# Interface mutations in a nanobody designed against nicotine blue oxidoreductase

The target is nicotine blue oxidoreductase (nboR) from *Paenarthrobacter nicotinovorans*.

Target sequence: MGDTDLPCVTGVLLAAGAGKRLGRGPKALLPYRGRTLVEDAAETMLVGGCHEVVIVLGANAQAVCARANLEPYRIVVNHDWSSGMGSSYLAGDAAAHTKNHILVALVDQPGLSVTTVGRLLVSHRPGRISSAAYSSLDSPRVLRRGHPMVIDAGLRPAVASTVSGDAGARVFLRQKPWLVDLIDCSDESTGEDVDTVEQMYRLL

Starting nanobody, numbered sequentially: EVQLLESGGGEVQPGGSLRLSCAASGFTFSSYAISWYRQAPGKQREWVSYISSHGSTYYAESVKGRFTISRDNAKNTLYLQMSSLRAEDTAVYYCAREDDYKAWSNEYFDIWGQGTLVTVKP

The predicted pose of the binder on its target:
């Protein structure tokens, strides 16, 4: 490191949802791999190479902070969480230093690994978005965009400008798909989330 | 029952116009963002256009300036006005309701229509 002024990566963990469809309280507090989902994901992002982790909380933020050990991380409370994922993304983006790339992860997608985070960071190319991607049993040759993903520091303003409360950054990705590198992470997880009672088996 | 029903497809000459409709029922239409997608024979399904619940519109680069998405919340209907049609616009066109809780990179939709065929003759 003689190049200590190179961009660092801020992990942005989106954890603001209420978990209403699941009915088990905030998903951030669900048991996973001996800890809560939020603790597991944030530690994985940090160990995997993020310089810091910003956790965006919303619904039940007080309960999450009281029941999870989040001391090593930065907490942002998005009071507008009910307007949709876009507001949580914007809150996390705003908390990250403007020169850093951001690595965006979702608390409701279990199976994040140190290997996946490291693979994305190593594979990332300037001016691009590096997205973890997953195949399914139904279409094993088709990679599907998923999380986590790395947004280059230079693209953060353009992505933020397209985000709305009900869409996240999906509009940017649909308009400029040539900026997205898909990084195959199917060996590490399925890329599926937990949203309903029927999907709870994914936490085992 | 949640349903999306596309109509308005047909055959058209190059340079022509068509207006597609998507009738929605079984949910609060005004609360959801809706997209148009299309799939040509032998090709992957591709995104065409998106309209937010608040009326903001977005387009794929290949259709920008030629297609206009709109919604009439009083009639629970989504529209796609297509003009300056080209042979490469030949496809089955689908409308899809966007999931309110979609992940940032997620391509999942919880409801799709059956599609309507647009054929631009050579």
């Amino acid at each position: 490191m003689g190049d200590t002024d190179l961009p660092c990566v801020t992990g942005v963990l989106l954890a603001a949802g209420a978990g209403k469809r699941l009915g088990r309280g905030p998903k951030a507090l669900l048991p996973y791999r001996g800890r809560t989902l939020v603790e597991d994901a944030a530690e994985t992002m940090l160990v995997g190479g993020c310089h810091e982790v910003v956790i965006v909380l919303g619904a039940n933020a007080q309960a999450v902070c009281a029941r999870a050990n989040l001391e090593p991380y930065r907490i942002v409370v998005n009071h507008d969480w009910s307007s949709g994922m876009g507001s949580s993304y914007l809150a996390g983006d705003a908390a990250a230093h403007t020169k850093n790339h951001i690595l965006v992860a979702l608390v409701d997608q279990p199976g994040l690994s140190v290997t996946t985070v490291g693979r994305l960071l190593v594979s990332h190319r300037p001016g691009r978005i590096s997205s973890a991607a997953y195949s399914s049993l139904d279409s094993p040759r088709v990679l599907r965009r998923g999380h986590p993903m790395v947004i280059d520091a230079g693209l953060r303003p353009a992505v933020a400008s397209t985000v709305s409360g009900d869409a996240g950054a999906r509009v940017f990705l649909r308009q400029k798909p040539w900026l997205v590198d898909l990084i195959d992470c199917s060996d590490e997880s399925t890329g599926e989330d937990v949203d309903t009672v029927e999907q709870m088996y994914r936490l085992l | 029952e949640v349903q999306l029903l596309e109509s308005g497809g047909g055959e058209v000459q190059p340079g022509g116009s068509l207006r597609l409709s998507c009738a929605a029922s079984g949910f609060t239409f005004s609360s959801y963002a809706i997209s148009w997608y299309r799939q040509a024979p032998g090709k992957q399904r591709e995104w065409v256009s998106y309209i937010s619940s608040h009326g903001s519109t977005y387009y794929a680069e290949s259709v920008k300036g030629r297609f206009t998405i709109s919604r009439d919340n009083a009639k629970n209907t989504l529209y796609l006005q297509m003009s300056s049609l080209r042979a490469e616009d030949t496809a089955v066109y689908y409308c899809a309701r966007e999931d309110d809780y979609k992940a940032w990179s997620n391509e999942y939709f919880d409801i799709w229509g059956q599609g309507t065929l647009v054929t631009v003759k050579p």

All structures and binding effects described here are computed and await experimental confirmation.

## CDR2 and neighbouring loops

The first step pairs Tyr58→Gly in CDR2 with Asp100→Gln in CDR3, and predicted binding gets far worse. In the starting design, binder Tyr58 rests against target Val171, while binder Asp100 has no stable partner. The mutant cannot be placed reliably on the target. Loss of the aromatic ring is a plausible cause, but the two mutations cannot be separated. The starting design remains the reference, the best design so far.

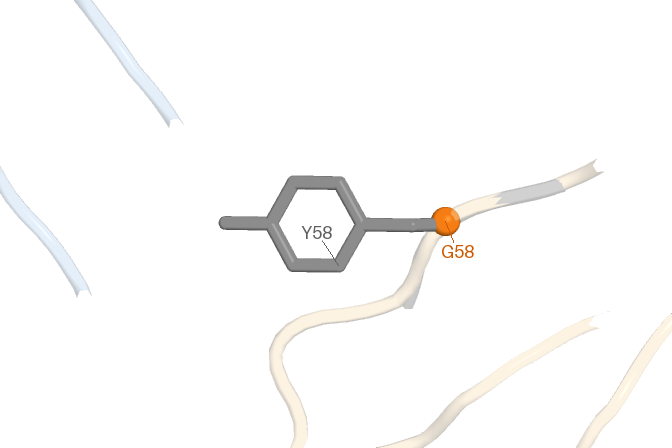
Tyr58→Gly, with the old side chain gray, the new residue orange and target residues, in views that include them, blue. The close-ups each come from a single predicted structure, whose polar contacts are dashed; some don't hold up in repeat predictions, and the text doesn't count them.

For Tyr59→His, the computed call is no appreciable difference. Binder Tyr59 only grazes target Gln175, whereas histidine forms a backbone hydrogen bond to it. Elsewhere, new hydrogen bonds to target Arg170 and Arg174 may be offset by losses that include a salt bridge to target Arg145. The mutation is not kept.

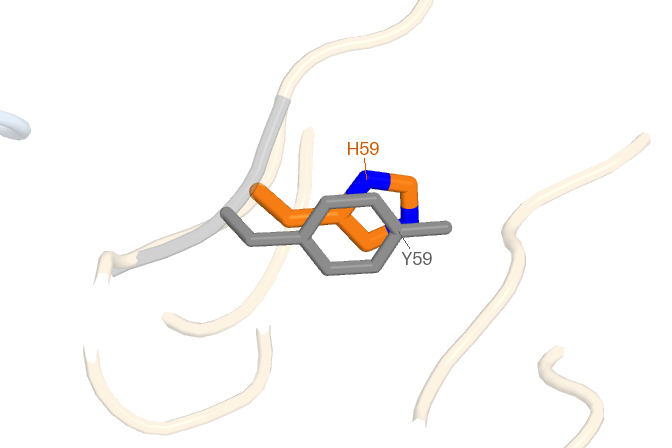
Tyr59→His in the binder's CDR2.

Carrying Ser35→Tyr and Tyr58→Phe, the nanobody is predicted to be a far weaker binder than the reference. Its Ser35, in CDR1, originally brushes target Arg174, and its Tyr58 lies against target Val171; the mutant has no dependable binding mode. A large ring at position 35 may crowd the arginine, although the missing hydroxyl at 58 could also matter. Both mutations are dropped.

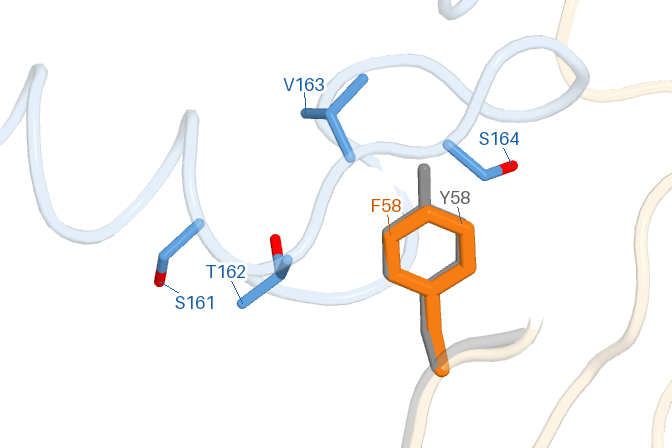
Tyr58→Phe, with target Ser161, Thr162, Val163 and Ser164.

## The loops around target Arg170

What Asp100→Glu and Ala103→Gly produce together is tighter predicted binding. Neither original CDR3 residue holds a steady contact, but binder Glu100 now just reaches target Arg170, and binder Gly103 forms a backbone hydrogen bond to it. Binder Tyr37, Lys102 and Trp104 also gain contacts with target Arg174, Asp195 and Leu14, respectively. Glycine may permit a closer turn, and glutamate may bring its charge nearer the arginine, but neither can be credited alone. The double mutant becomes the reference.

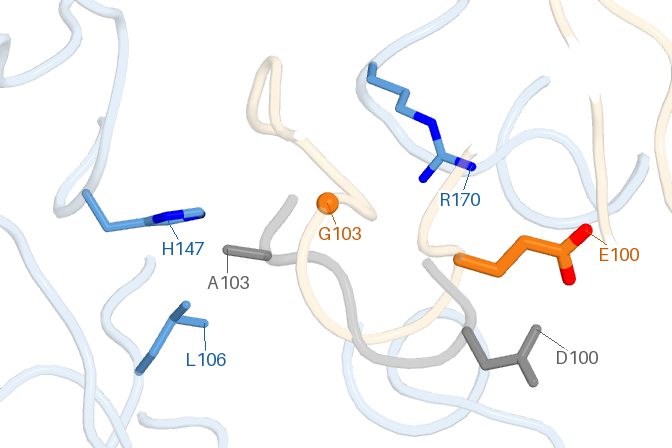
Asp100→Glu and Ala103→Gly, with target Leu106, His147 and Arg170.

For the binder carrying Ser56→Asn and Tyr101→Ser, the modelled association is about on par with the reference. Binder Ser56 skims target Gly165 and Asp166, while asparagine settles against Asp166 and hydrogen-bonds to it. Binder Tyr101 leans on target Gly84, whereas serine makes only glancing contact with target Arg21 and Met85. A gain in one loop may cancel a loss in the other, and the reference stands.

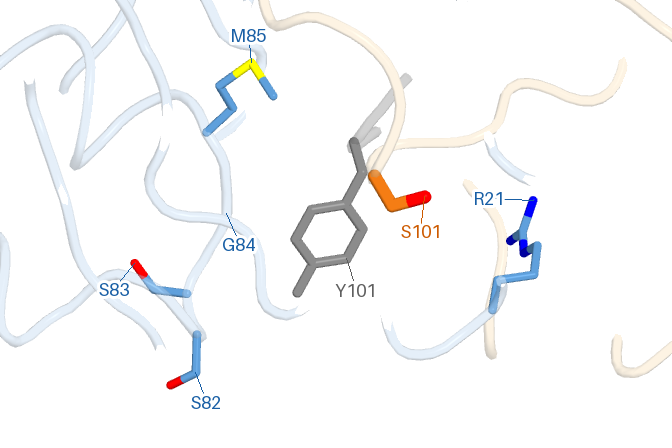
Tyr101→Ser, with target Arg21, Ser82, Ser83, Gly84 and Met85.

When it comes to Trp104→Val, predicted binding gets far worse. The binder's tryptophan sits among target Leu14, Met85, Tyr89, Val104 and Ala169, with its backbone hydrogen-bonded to those of target Ala169 and Arg170. With valine, no convincing complex emerges. Although also hydrophobic, valine is probably too small to fill this largely nonpolar pocket. Tryptophan stays.

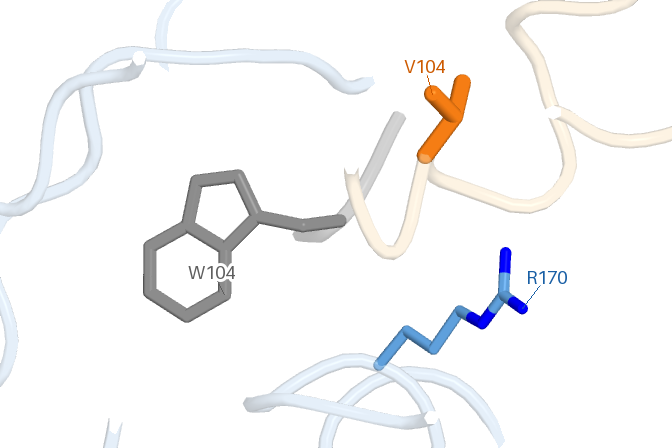
Trp104→Val, with target Arg170.

For Glu100→Gly, the computed call is much worse. Binder Glu100 has only marginal contact with target Arg170, yet the glycine variant finds no well-defined position on the target. The contacts do not explain so large an effect; lost charge attraction or an overly flexible loop might. Glutamate is retained.

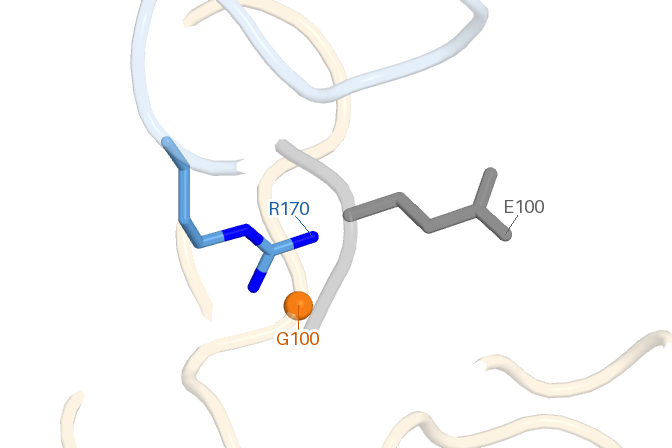
Glu100→Gly, with target Arg170.

Carrying Tyr50→Trp, the nanobody is expected to bind far more weakly than the reference. Its Tyr50, in CDR2, lies against target Ala167 and Val171, and the substitution leaves no trustworthy placement. The larger indole may not fit against this stretch of the target, so the reference is unchanged.

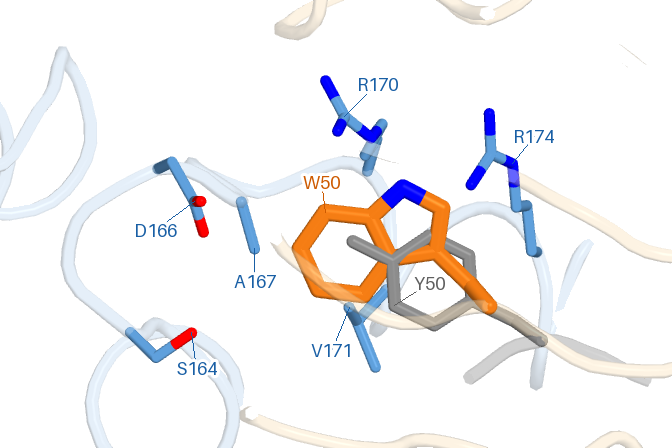
Tyr50→Trp, with target Asp166, Ala167, Arg170, Val171 and Arg174.

## CDR3 near target Arg145 and Asp195

What Ser105→Phe and Asn106→Thr produce is tighter modelled binding. Binder Ser105 hydrogen-bonds to target His147. Phenylalanine gives up that bond, preserves the backbone bond to target Arg145, and nestles among target Leu14, Tyr89, Val104, Met149 and Ala169. It takes over target Leu14 and Val104 from binder Trp104, which gains target Gly86. Binder Thr106 rests on target Gly146, where asparagine made only faint contacts. Fuller occupation of the nonpolar pocket is a likely explanation, though the step does not isolate either mutation. Both enter the reference.

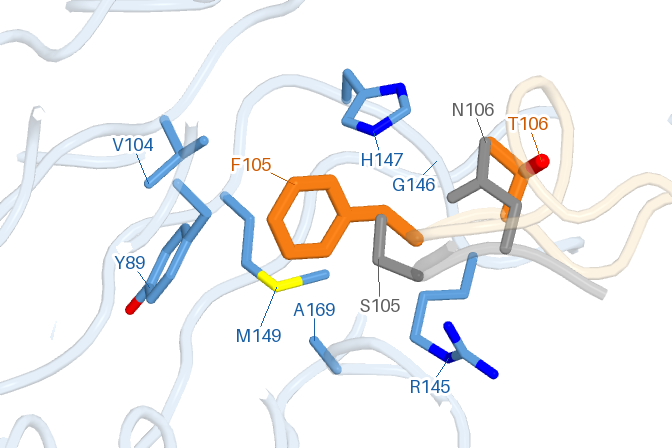
Ser105→Phe and Asn106→Thr, with target Tyr89, Val104, Arg145, Gly146, His147, Met149 and Ala169.

For the binder carrying Glu107→Ser, the predicted association is disfavored relative to the reference. Binder Glu107 forms salt bridges with target Arg145 and Arg174 and pairs its backbone with that of Arg145. Serine loses these interactions and hydrogen-bonds to target Arg144 instead. A neutral side chain seems a poorer match for this basic patch, despite new contacts elsewhere with target Ser164 and Glu198. The mutation is set aside.

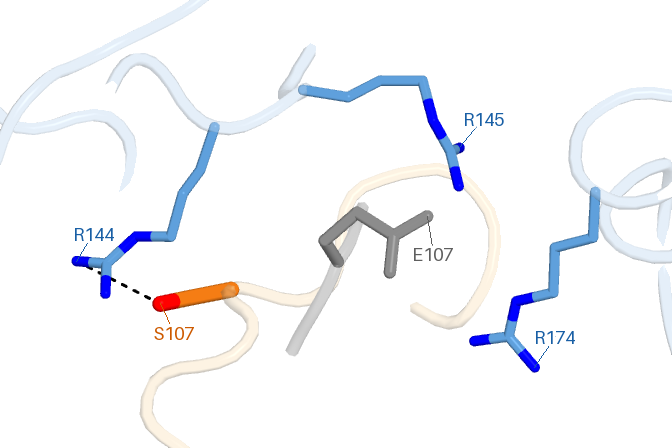
Glu107→Ser, with target Arg144, Arg145 and Arg174.

When it comes to Lys102→Thr, computed binding stays roughly where it was. Binder Lys102 lies against target Asp193 and forms a salt bridge with target Asp195, but it also sits near the like charge of target Arg21. Threonine keeps only a contact with Asp195. Attraction and repulsion disappear together, which may explain the even result. The reference keeps lysine.

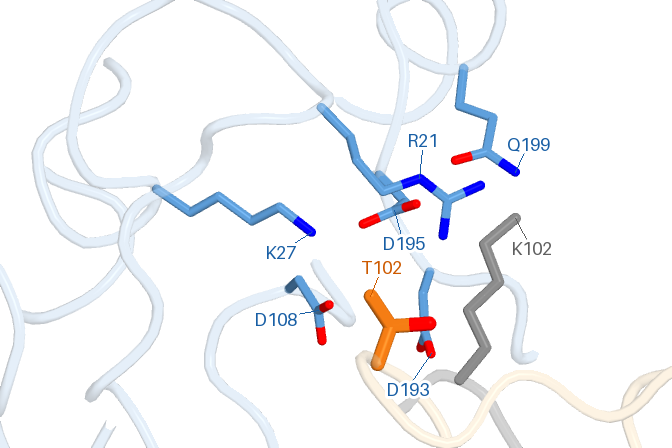
Lys102→Thr, with target Arg21, Lys27, Asp108, Asp193 and Asp195.

For Glu107→Asp, the computed call is better. The binder's aspartate retains the backbone pairing, packing and salt bridge with target Arg145, but gives up the bridge to target Arg174. No new contact explains the gain; perhaps the shorter side chain loses less freedom on binding. Together with the serine variant, this suggests that Arg145 is the more important partner. The aspartate variant becomes the reference.

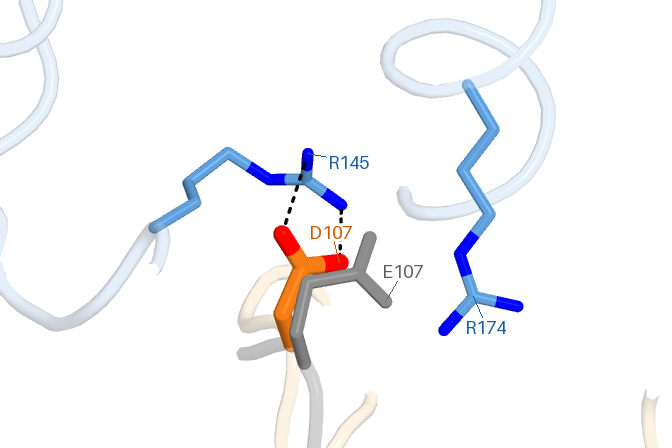
Glu107→Asp, with target Arg145 and Arg174.

Carrying Lys102→Tyr, the nanobody is predicted to be a weaker binder than the reference. Tyrosine hydrogen-bonds to target Arg21 and Asp195 and reaches target Val197, but forfeits lysine's salt bridge. Since threonine loses that bridge without evident cost, the ring's bulk is the likelier problem. Consistent with a displaced loop, binder Tyr50 and Asp99 lose contacts with target Arg170, and binder Ser35 loses its bond to target Arg174. Lysine stays.

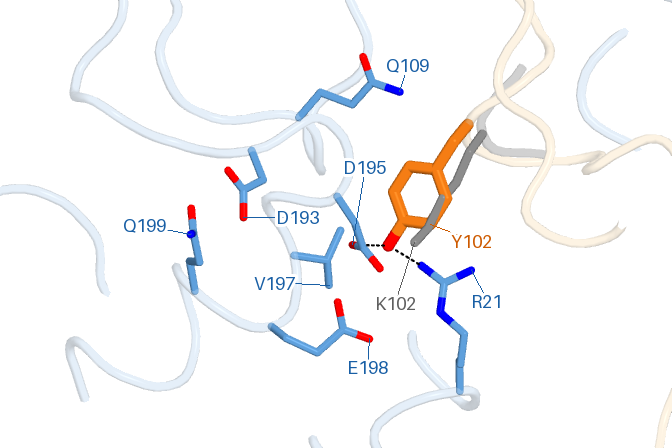
Lys102→Tyr, with target Arg21, Asp193, Asp195 and Val197.

What Ser35→Gln and Phe105→Lys produce is far weaker predicted binding. In the reference, binder Ser35 hydrogen-bonds to target Arg174, and binder Phe105 is surrounded by target Val104, Leu106, His147, Pro148 and Met149. The mutant yields no credible bound arrangement. Burying a charge in that pocket should be costly, but glutamine may also crowd position 35, so the cause is unresolved. Neither mutation is adopted.

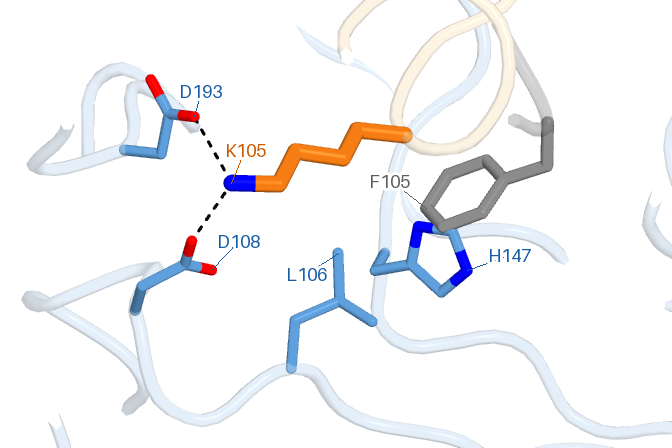
Phe105→Lys, with target Leu106, Asp108, His147 and Asp193.

## The interface as a whole

The best design carries Asp100→Glu, Ala103→Gly, Ser105→Phe, Asn106→Thr and Glu107→Asp. It is predicted to bind far better than the starting nanobody, with moderate confidence in the modelled interface.

Final sequence: EVQLLESGGGEVQPGGSLRLSCAASGFTFSSYAISWYRQAPGKQREWVSYISSHGSTYYAESVKGRFTISRDNAKNTLYLQMSSLRAEDTAVYYCAREDEYKGWFTDYFDIWGQGTLVTVKP

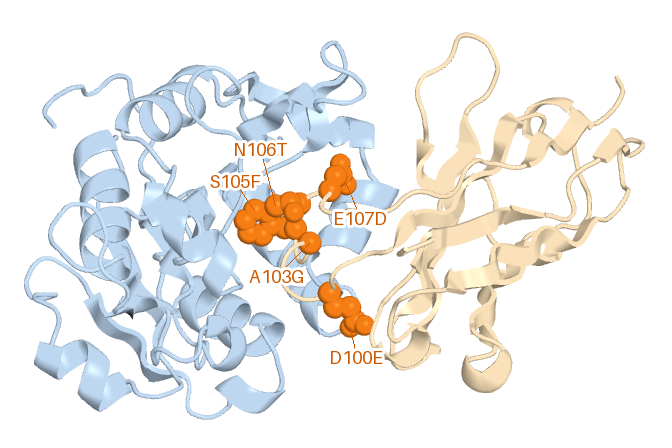
The final complex, with the target pale blue, the binder pale orange and side chains that differ from the start as orange spheres.

The predictions favor a binder whose CDR3 fills the target's nonpolar pocket and engages the nearby arginines. Large aromatics at binder positions 104 and 105 supply the packing, with tryptophan against target Met85, Tyr89 and Ala169, and phenylalanine against target Val104, Leu106 and Met149. Binder position 107 does best with an acid facing target Arg145, preferably aspartate. Binder Glu100 and Gly103 make backbone bonds to target Arg170, while binder Glu98, never varied, bridges target Arg170 and Arg174. The support for binder Gly103, Phe105 and Thr106 comes only from paired mutations.

Beside this core, the predictions favor keeping binder Tyr50 and, on paired evidence alone, Tyr58 and a small residue at 35. Binder position 102 accepts lysine or threonine but fares worse with tyrosine. The other changes to avoid are shrinking the binder's Trp104, enlarging its Tyr50, placing glycine at 100, removing the acid at 107 and, probably, introducing a charge at 105.